Client: The target is a bacterial four helix bundle protein: MKEVRFRFKNFKVYQDAKKFCKFCRGIVKEYIEPIDKDLASQIKRALHSLVLNIAEGAADNSDVEFARFLGISIRSVYETVAGFDLAVLYELISDEINEKIEADAHELVKQLSAFRNSLKSD
The starting minibinder is: MSAYEEFARRLVRDPDYRGLTDGLVRALPQIISPEVAKLLPGYDPNSEADQERLRVAVREALAEEARQ

Predicted complex (target, then binder):
Amino acid sequence: MKEVRFRFKNFKVYQDAKKFCKFCRGIVKEYIEPIDKDLASQIKRALHSLVLNIAEGAADNSDVEFARFLGISIRSVYETVAGFDLAVLYELISDEINEKIEADAHELVKQLSAFRNSLKSD
Amino acid sequence: MSAYEEFARRLVRDPDYRGLTDGLVRALPQIISPEVAKLLPGYDPNSEADQERLRVAVREALAEEARQ
Repeated sequence: MKEVRFRFKNFKVYQDAKKFCKFCRGIVKEYIEPIDKDLASQIKRALHSLVLNIAEGAADNSDVEFARFLGISIRSVYETVAGFDLAVLYELISDEINEKIEADAHELVKQLSAFRNSLKSD
Repeated sequence: MSAYEEFARRLVRDPDYRGLTDGLVRALPQIISPEVAKLLPGYDPNSEADQERLRVAVREALAEEARQ
């Protein structure tokens, strides 16, 4: 009987997703949540969906199912970016803060997409 | 034995990397943390050639492990 292990915790992409989530949640807490609690809540849900779907995909799933969960994570990054775009529009965060978020999001999407493509057959 | 072959043999015996599917082997650049990657001298994680060399070494190590 194989020992249960949570191998996803060591995956580079999972670690990077957690770092992105932590950074973005700090921005939400400082600049958005005090003023627009509904927007803050929606961004936080997207950030958690990004991270948790990587972990769920890594469960004892086929590669096709794992790829499907990574697709959900990718869409959650897009939702996060859109949420911060609204925060810029509402003048809650600066363009400089948003540029950092978008740069980090772009690199994370590249990693998630490469991973998903590696899991697809031929 | 090359550094890649030696690294791959150690990696596949690690409980967190044992029994990788072909898909996960292809995904190694997104799976192997920077700490673990530092144990492979000269590996550039942004180099397609280095990535493919690593994939080949890991596939061979997995095949060897399965024969034992």

Consultant: All structures and binding effects here are computed, not measured.

Client: Does I31K reduce the binder's affinity for the target?

Consultant: Yes, predicted affinity falls sharply. Ile31, in the binder's second helix, rests against the target's Phe11 and Phe115 and shares a backbone hydrogen bond with its Lys12. With lysine, no reliable complex emerges, probably because a charge suits that aromatic patch poorly.

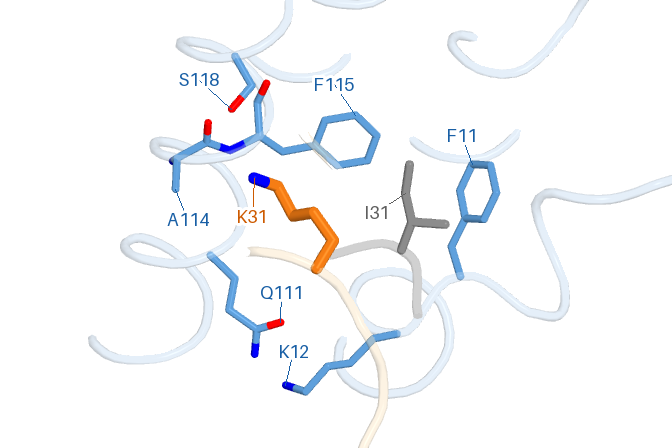
I31K is overlaid on the earlier pose, with the old side chain gray, the new one orange, and target residues including Phe11 and Phe115 blue. Each close-up shows one of several predicted models, with close polar atoms joined by dashes; the text follows the consensus of the predictions, so the two can differ.

Client: P15D: good idea or bad idea for binding?

Consultant: Neither, really. Predicted binding holds steady, so the starting design remains the current lead. The binder's loop proline lies against target Arg5. Aspartate keeps that contact and adds a salt bridge, perhaps offset by the cost of shedding water.

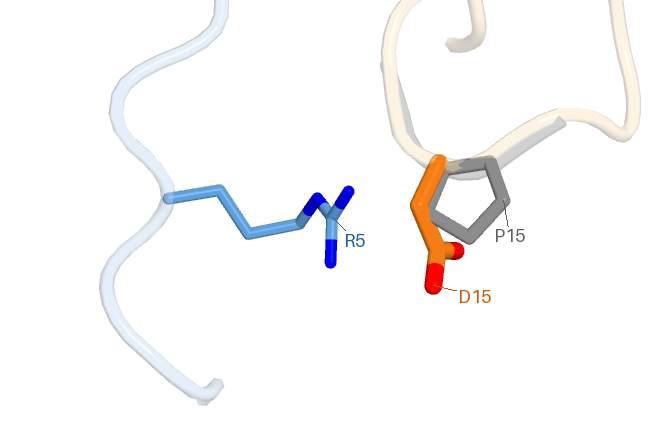
P15D is shown with target Arg5.

Client: With D16S, L20R, A27E and E35Q, does the binder hold on as well as before?

Consultant: No, it is predicted to hold far less well, with no dependable placement. In the lead, Asp16 forms a salt bridge with target Arg5 and a hydrogen bond with target Asn10, Ala27 meets target Phe115, and Leu20 and Glu35 are peripheral. Losing the bridge or putting a charge against the ring could hurt, but this step cannot separate them.

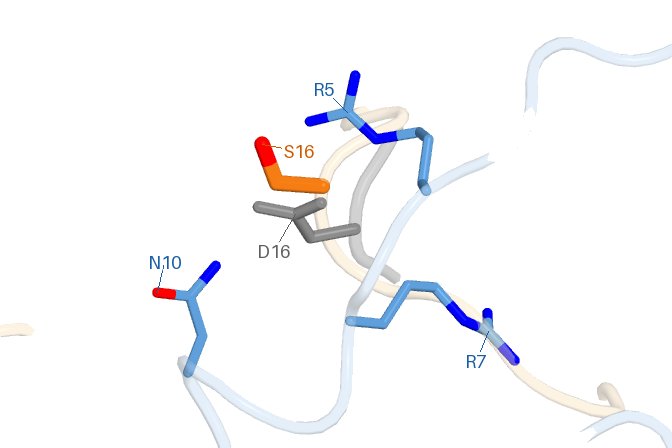
D16S is overlaid on the earlier pose with target Arg5, Arg7 and Asn10.

Client: Where does R26F stand relative to the current lead?

Consultant: Far behind in predicted binding. Arg26, in the binder's second helix, leans on target Ser118 and hydrogen-bonds to it. Phenylalanine keeps the packing but loses the hydrogen bonding, which suggests the polar contact matters.

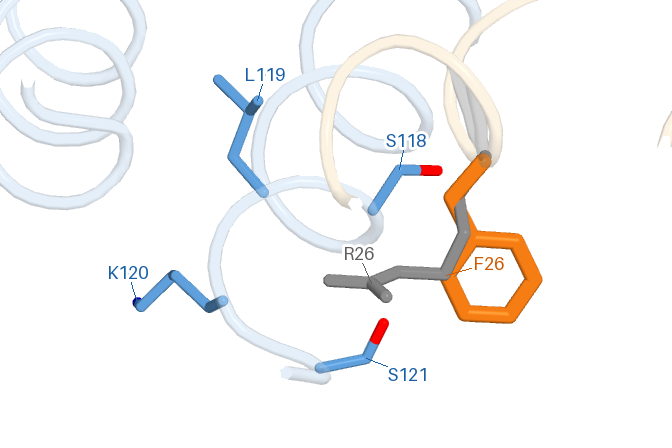
R26F appears with target Ser118 through Ser121.

Client: Does Y17L lower affinity?

Consultant: Yes, computed affinity drops steeply. The binder's loop tyrosine only grazes target Arg7 and Asn10. Leucine makes no lasting contact, and binder Gln30 loses its packing against target Ala114. These small differences don't explain so large a drop.

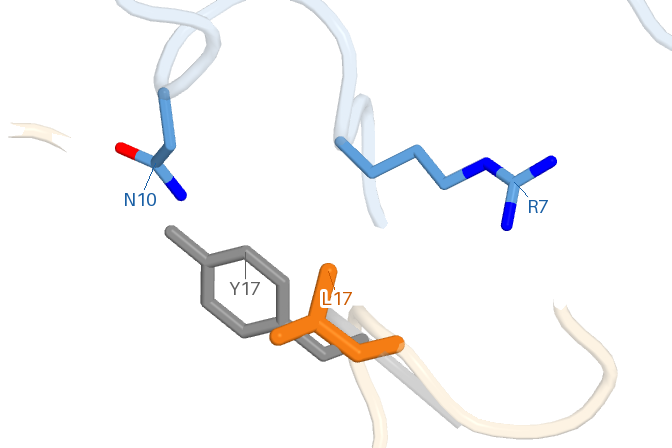
Y17L is shown with target Arg7 and Asn10.

Client: Is I31M a good or bad idea?

Consultant: Bad; modelled binding drops a long way. Methionine keeps isoleucine's contacts, and binder Thr21 gains packing against target Asp63, but binder Pro15 and Asp16 lose their hold on target Arg5. Isoleucine's branched shape may help seat the wider interface.

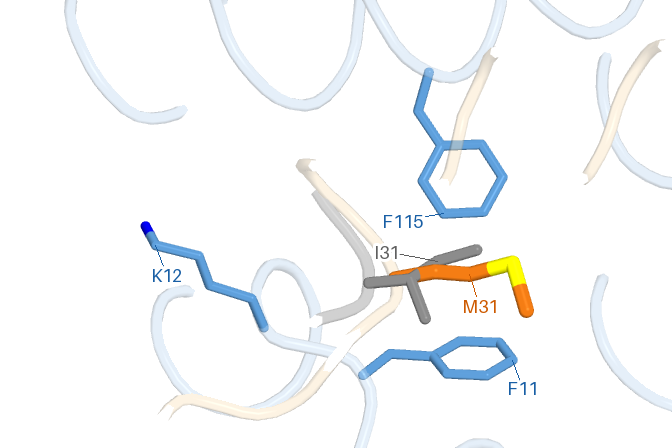
I31M appears with target Phe11, Lys12 and Phe115.

Client: Is the grip as good with P15D, D16E, Q30A and I32V?

Consultant: No, it is expected to be much weaker, and the bound arrangement is uncertain. The lead's Gln30 makes backbone hydrogen bonds with target Lys12 and Val13 and lies against target Gln111, Ala114 and Phe115. Trimming it or lengthening binder Asp16 might be responsible, though neither change is isolated.

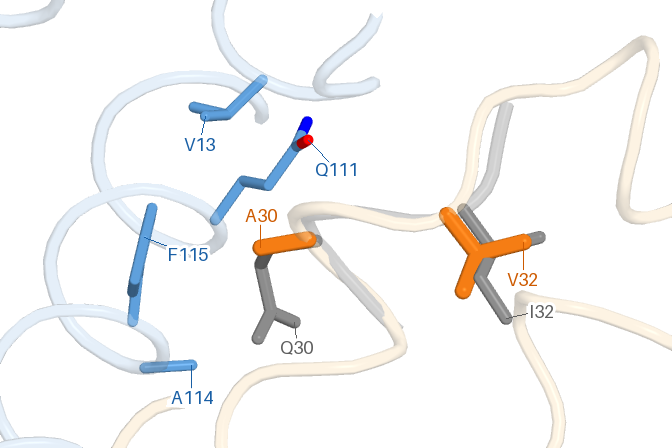
Q30A and I32V are shown with target Val13, Gln111, Ala114 and Phe115.

Client: How does I32W compare with the current lead?

Consultant: It falls behind in predicted binding. Both residues merely brush target Lys12 from a binder loop. Binder Thr21 gains packing against target Asp63, but binder Gln30 loses its backbone bond to Lys12, so the bulky ring may disturb the neighbouring backbone.

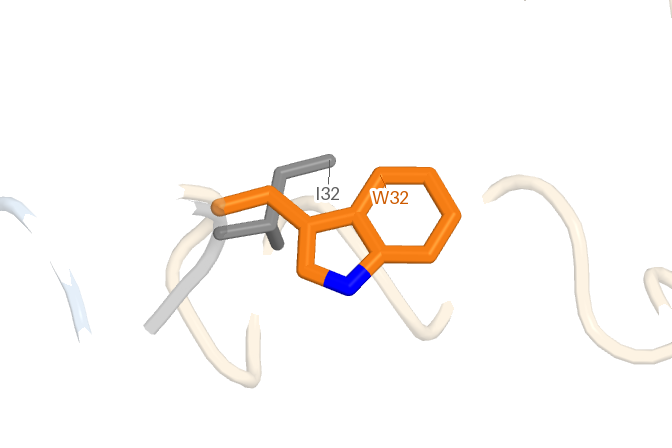
I32W is shown with no target residue near enough to draw.

Client: Do D16E, G23R, A27S and Q30A reduce affinity?

Consultant: Yes, greatly, in the prediction, and no convincing complex forms. Binder Gly23 sits near target Asp63, Ser118 and Leu119, where arginine may lack room. The other changes alter residues touching target Arg5 and Phe115, so the cause stays open.

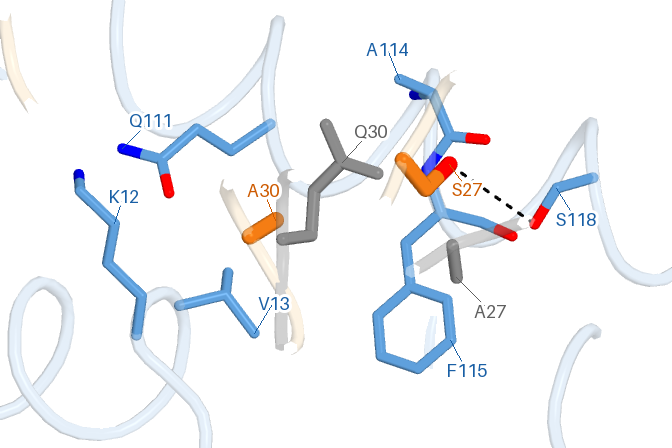
Q30A and A27S appear with target residues including Gln111, Phe115 and Ser118.

Client: Q51V: good or bad for binding?

Consultant: Good; predicted affinity rises, and this becomes the current lead. Position 51, in the binder's fourth helix, has no lasting target contact before or after, so the contacts don't explain the gain.

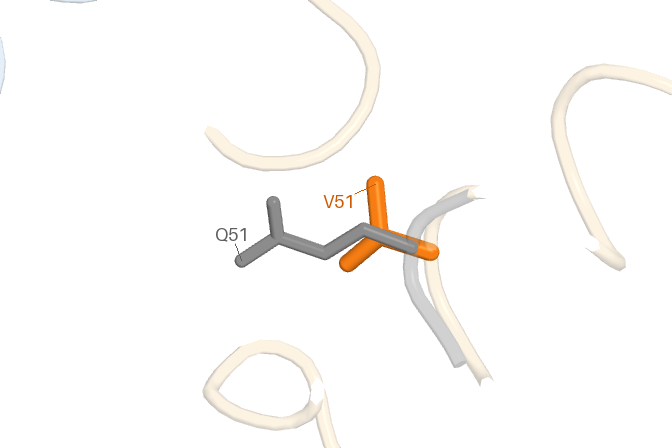
Q51V is shown with no target residue in drawing range.

Client: Does the binder hold on as well with D16R, Y17R, L24P and I31P?

Consultant: No, its modelled hold is far poorer, with no settled placement. Binder Leu24 nestles against target Phe66, Phe115 and Leu119. Prolines there and at 31 could distort the second helix, while binder Arg16 could repel target Arg5. Any of these may contribute.

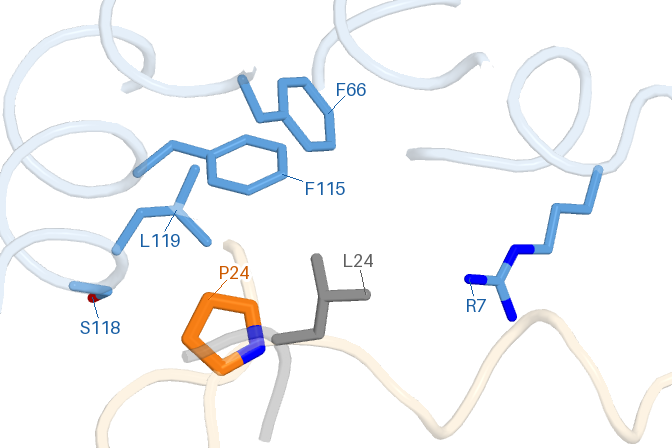
L24P is overlaid on the earlier pose with target residues including Phe66, Phe115 and Leu119.

Client: Where does I31Y stand against the current lead?

Consultant: Far behind, by prediction. Isoleucine's fit against target Phe11 and Phe115 gives way to an uncertain complex. Tyrosine's larger, flat side chain probably has an unsuitable shape.

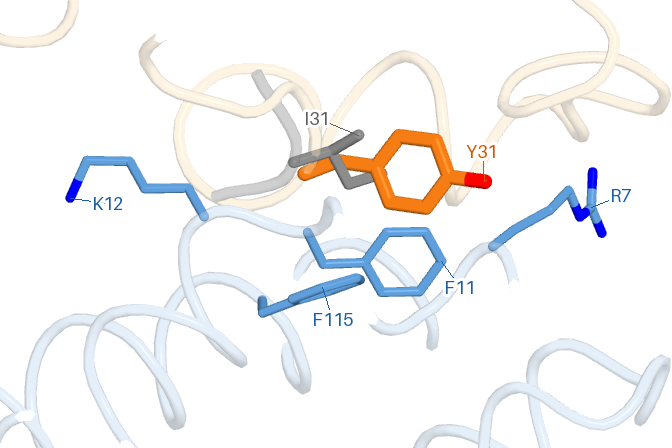
I31Y appears with target Arg7, Phe11, Lys12 and Phe115.

Client: Does S33L weaken binding?

Consultant: No, computed affinity increases, and S33L joins Q51V in the current lead. The binder's loop serine only skims target Asn10, Lys12 and Gln15. Leucine packs against them, plausibly using the nonpolar stretches of their side chains.

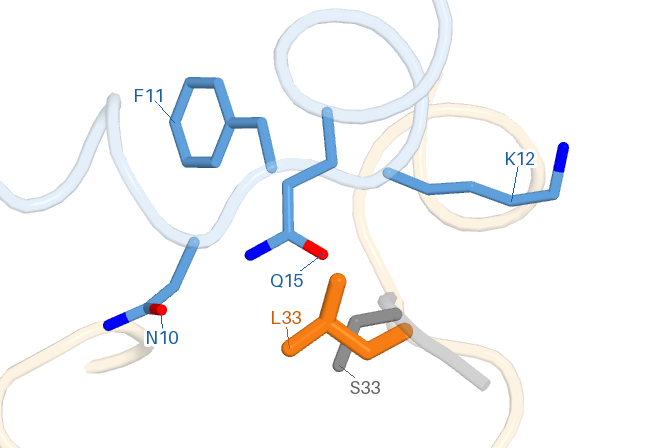
S33L is shown with target Asn10, Phe11, Lys12 and Gln15.

Client: Are G23R, Q30A, I31M and L33S a good or bad combination?

Consultant: Bad; predicted binding plunges, leaving no trustworthy pose. This step removes the binder's Leu33 and its Gln30 side chain, which now hydrogen-bonds to target Gln111. I31M is unfavorable alone, but its share here is unknown.

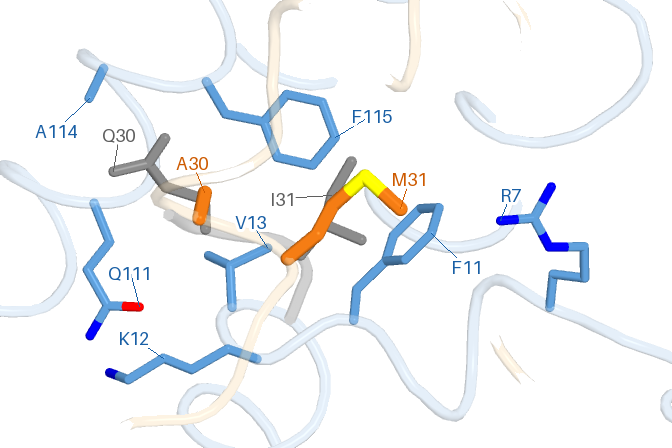
Q30A and I31M appear with target residues including Phe11, Gln111 and Phe115.

Client: Does the A27G variant keep its hold?

Consultant: No, it is predicted to hold much less well, without a clear bound position. Binder Ala27 sets its methyl group against target Phe115. Glycine removes that group and may loosen the helix, apparently a heavy cost in this sequence.

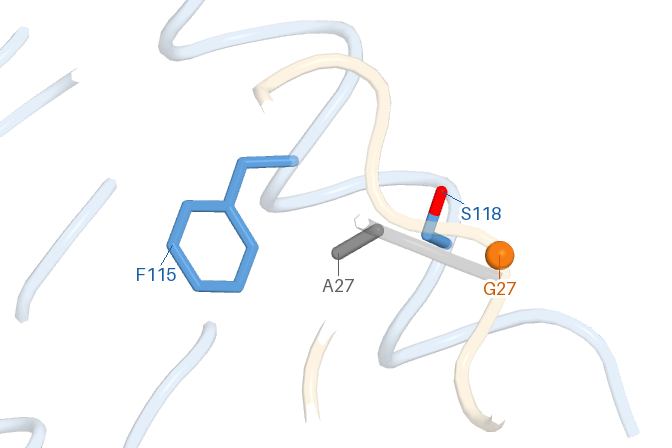
A27G is overlaid on the earlier pose with target Phe115 and Ser118.

Client: Where does I31F place relative to the current lead?

Consultant: Far behind in computed binding. Where isoleucine fits against target Phe11 and Phe115, phenylalanine yields no reliable arrangement. Being hydrophobic seems insufficient here.

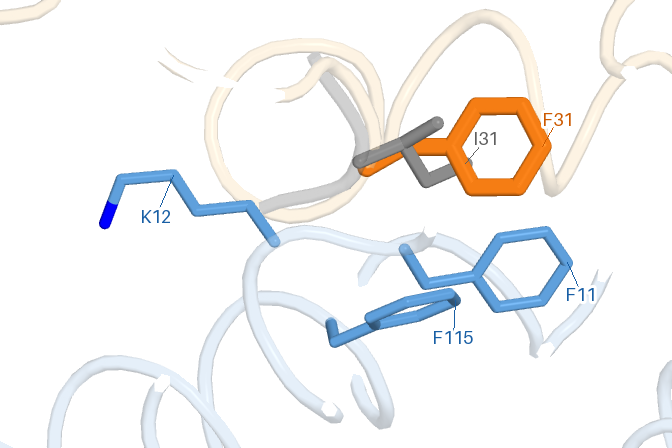
I31F is shown with target Phe11, Lys12 and Phe115.

Client: Do D16E, G23R, Q30A and V56A cost affinity?

Consultant: Yes, the expected loss is large, and the complex is poorly defined. Binder Val56 has no steady target contact to lose. The other three changes recur from an earlier unfavorable step, which casts suspicion on them without singling one out.

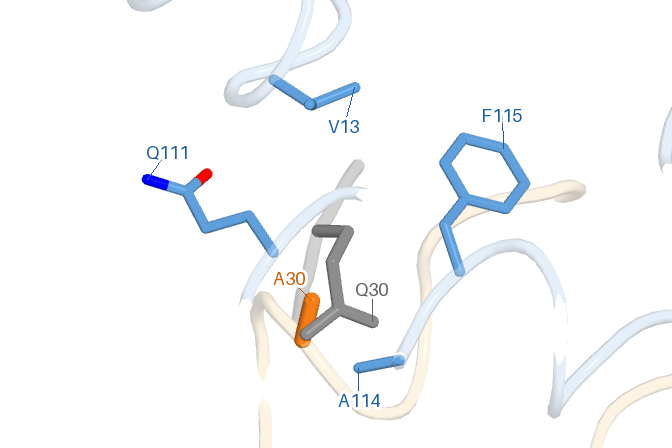
Q30A appears with target Val13, Gln111, Ala114 and Phe115.

Client: D16S, Q30A, I32V and L33S: good idea or bad?

Consultant: Bad; modelled binding falls heavily. Binder Ser16 keeps the hydrogen bond to target Asn10 but loses the bridge to target Arg5. Binder Ala30 keeps the backbone bonds but loses target Gln111, and binder Val32 and Ser33 make only glancing contact. Elsewhere, binder Pro15 shifts from target Arg5 to Val4. Several losses probably add up.

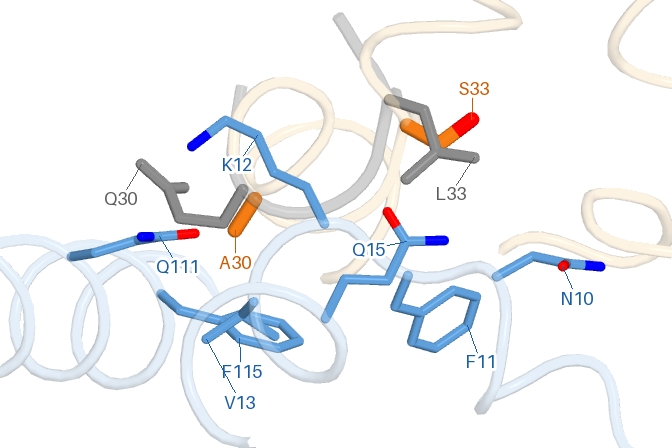
Q30A and L33S are shown with target residues including Lys12, Gln15 and Gln111.

Client: With L24E, A27G, L33S and L39N, does the binder hold on as well?

Consultant: Yes, and even better, by prediction, so this becomes the current lead. Binder Glu24 gives up leucine's contacts with target Phe66 and Leu119, keeps Phe115, and forms a salt bridge with target Arg7, despite the like charge of target Asp63 nearby. Binder Gly27 only grazes Phe115, binder Ser33 rests on target Lys12, and position 39 still makes no steady contact. Binder Thr21 gains target Asn61, while binder Arg18 and Arg26 lose backbone bonds. The new bridge may help offset A27G and L33S, each unfavorable alone, but no single change can take the credit.

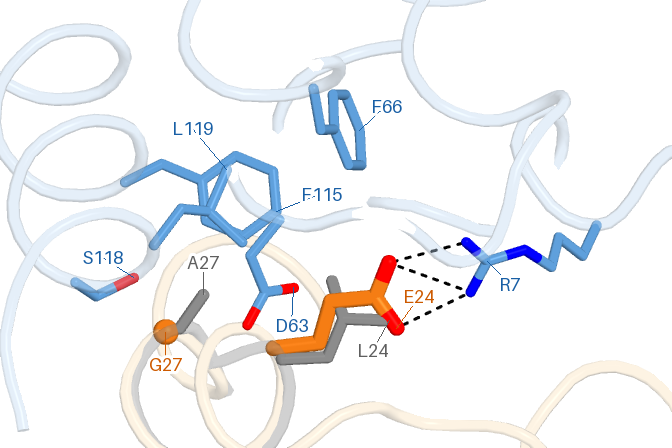
L24E and A27G appear with target residues including Arg7, Asp63 and Phe115.

Client: Which design is best overall?

Consultant: That one, which carries L24E, A27G, L39N and Q51V and is predicted to bind far better than the start, with a confidently modelled interface: MSAYEEFARRLVRDPDYRGLTDGEVRGLPQIISPEVAKNLPGYDPNSEADVERLRVAVREALAEEARQ

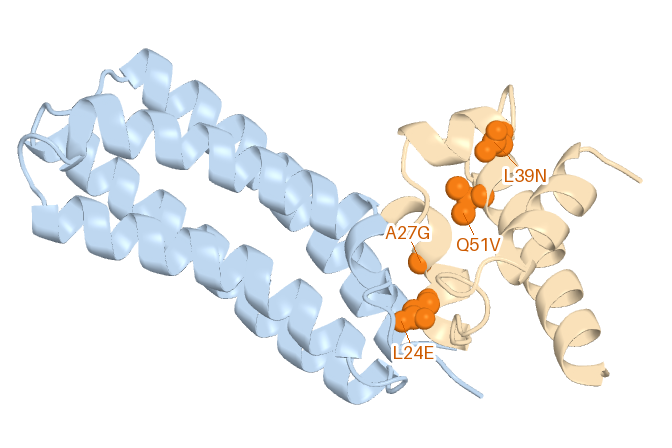
The final complex has the target pale blue, the binder pale orange, and side chains that differ from the start as orange spheres.

Client: What does this target want from a binder?

Consultant: The predictions favor a helix laid against the target's Phe11 and Phe115, with backbone hydrogen bonds to its Lys12 and Val13. Binder Ile31 suits that patch better than any replacement tried, and binder Gln30 adds a hydrogen bond to target Gln111. Around this core they favor polar partners: binder Arg26 for target Ser118, binder Asp16 for target Arg5 and Asn10, and binder Glu24 for target Arg7. The evidence for positions 16, 24 and 30 comes only from combined changes.

They also favor the binder's Tyr17 and Val51, for reasons the contacts leave unclear. Leucine at 33 helps alone, though the best design does without it. They disfavor charged, aromatic or flexible replacements at 31, phenylalanine at 26, tryptophan at 32, and combinations that put proline in the second helix or arginine at 23. Glycine at 27 depends on context: its predicted cost is large alone, yet it is tolerated alongside L24E, L33S and L39N.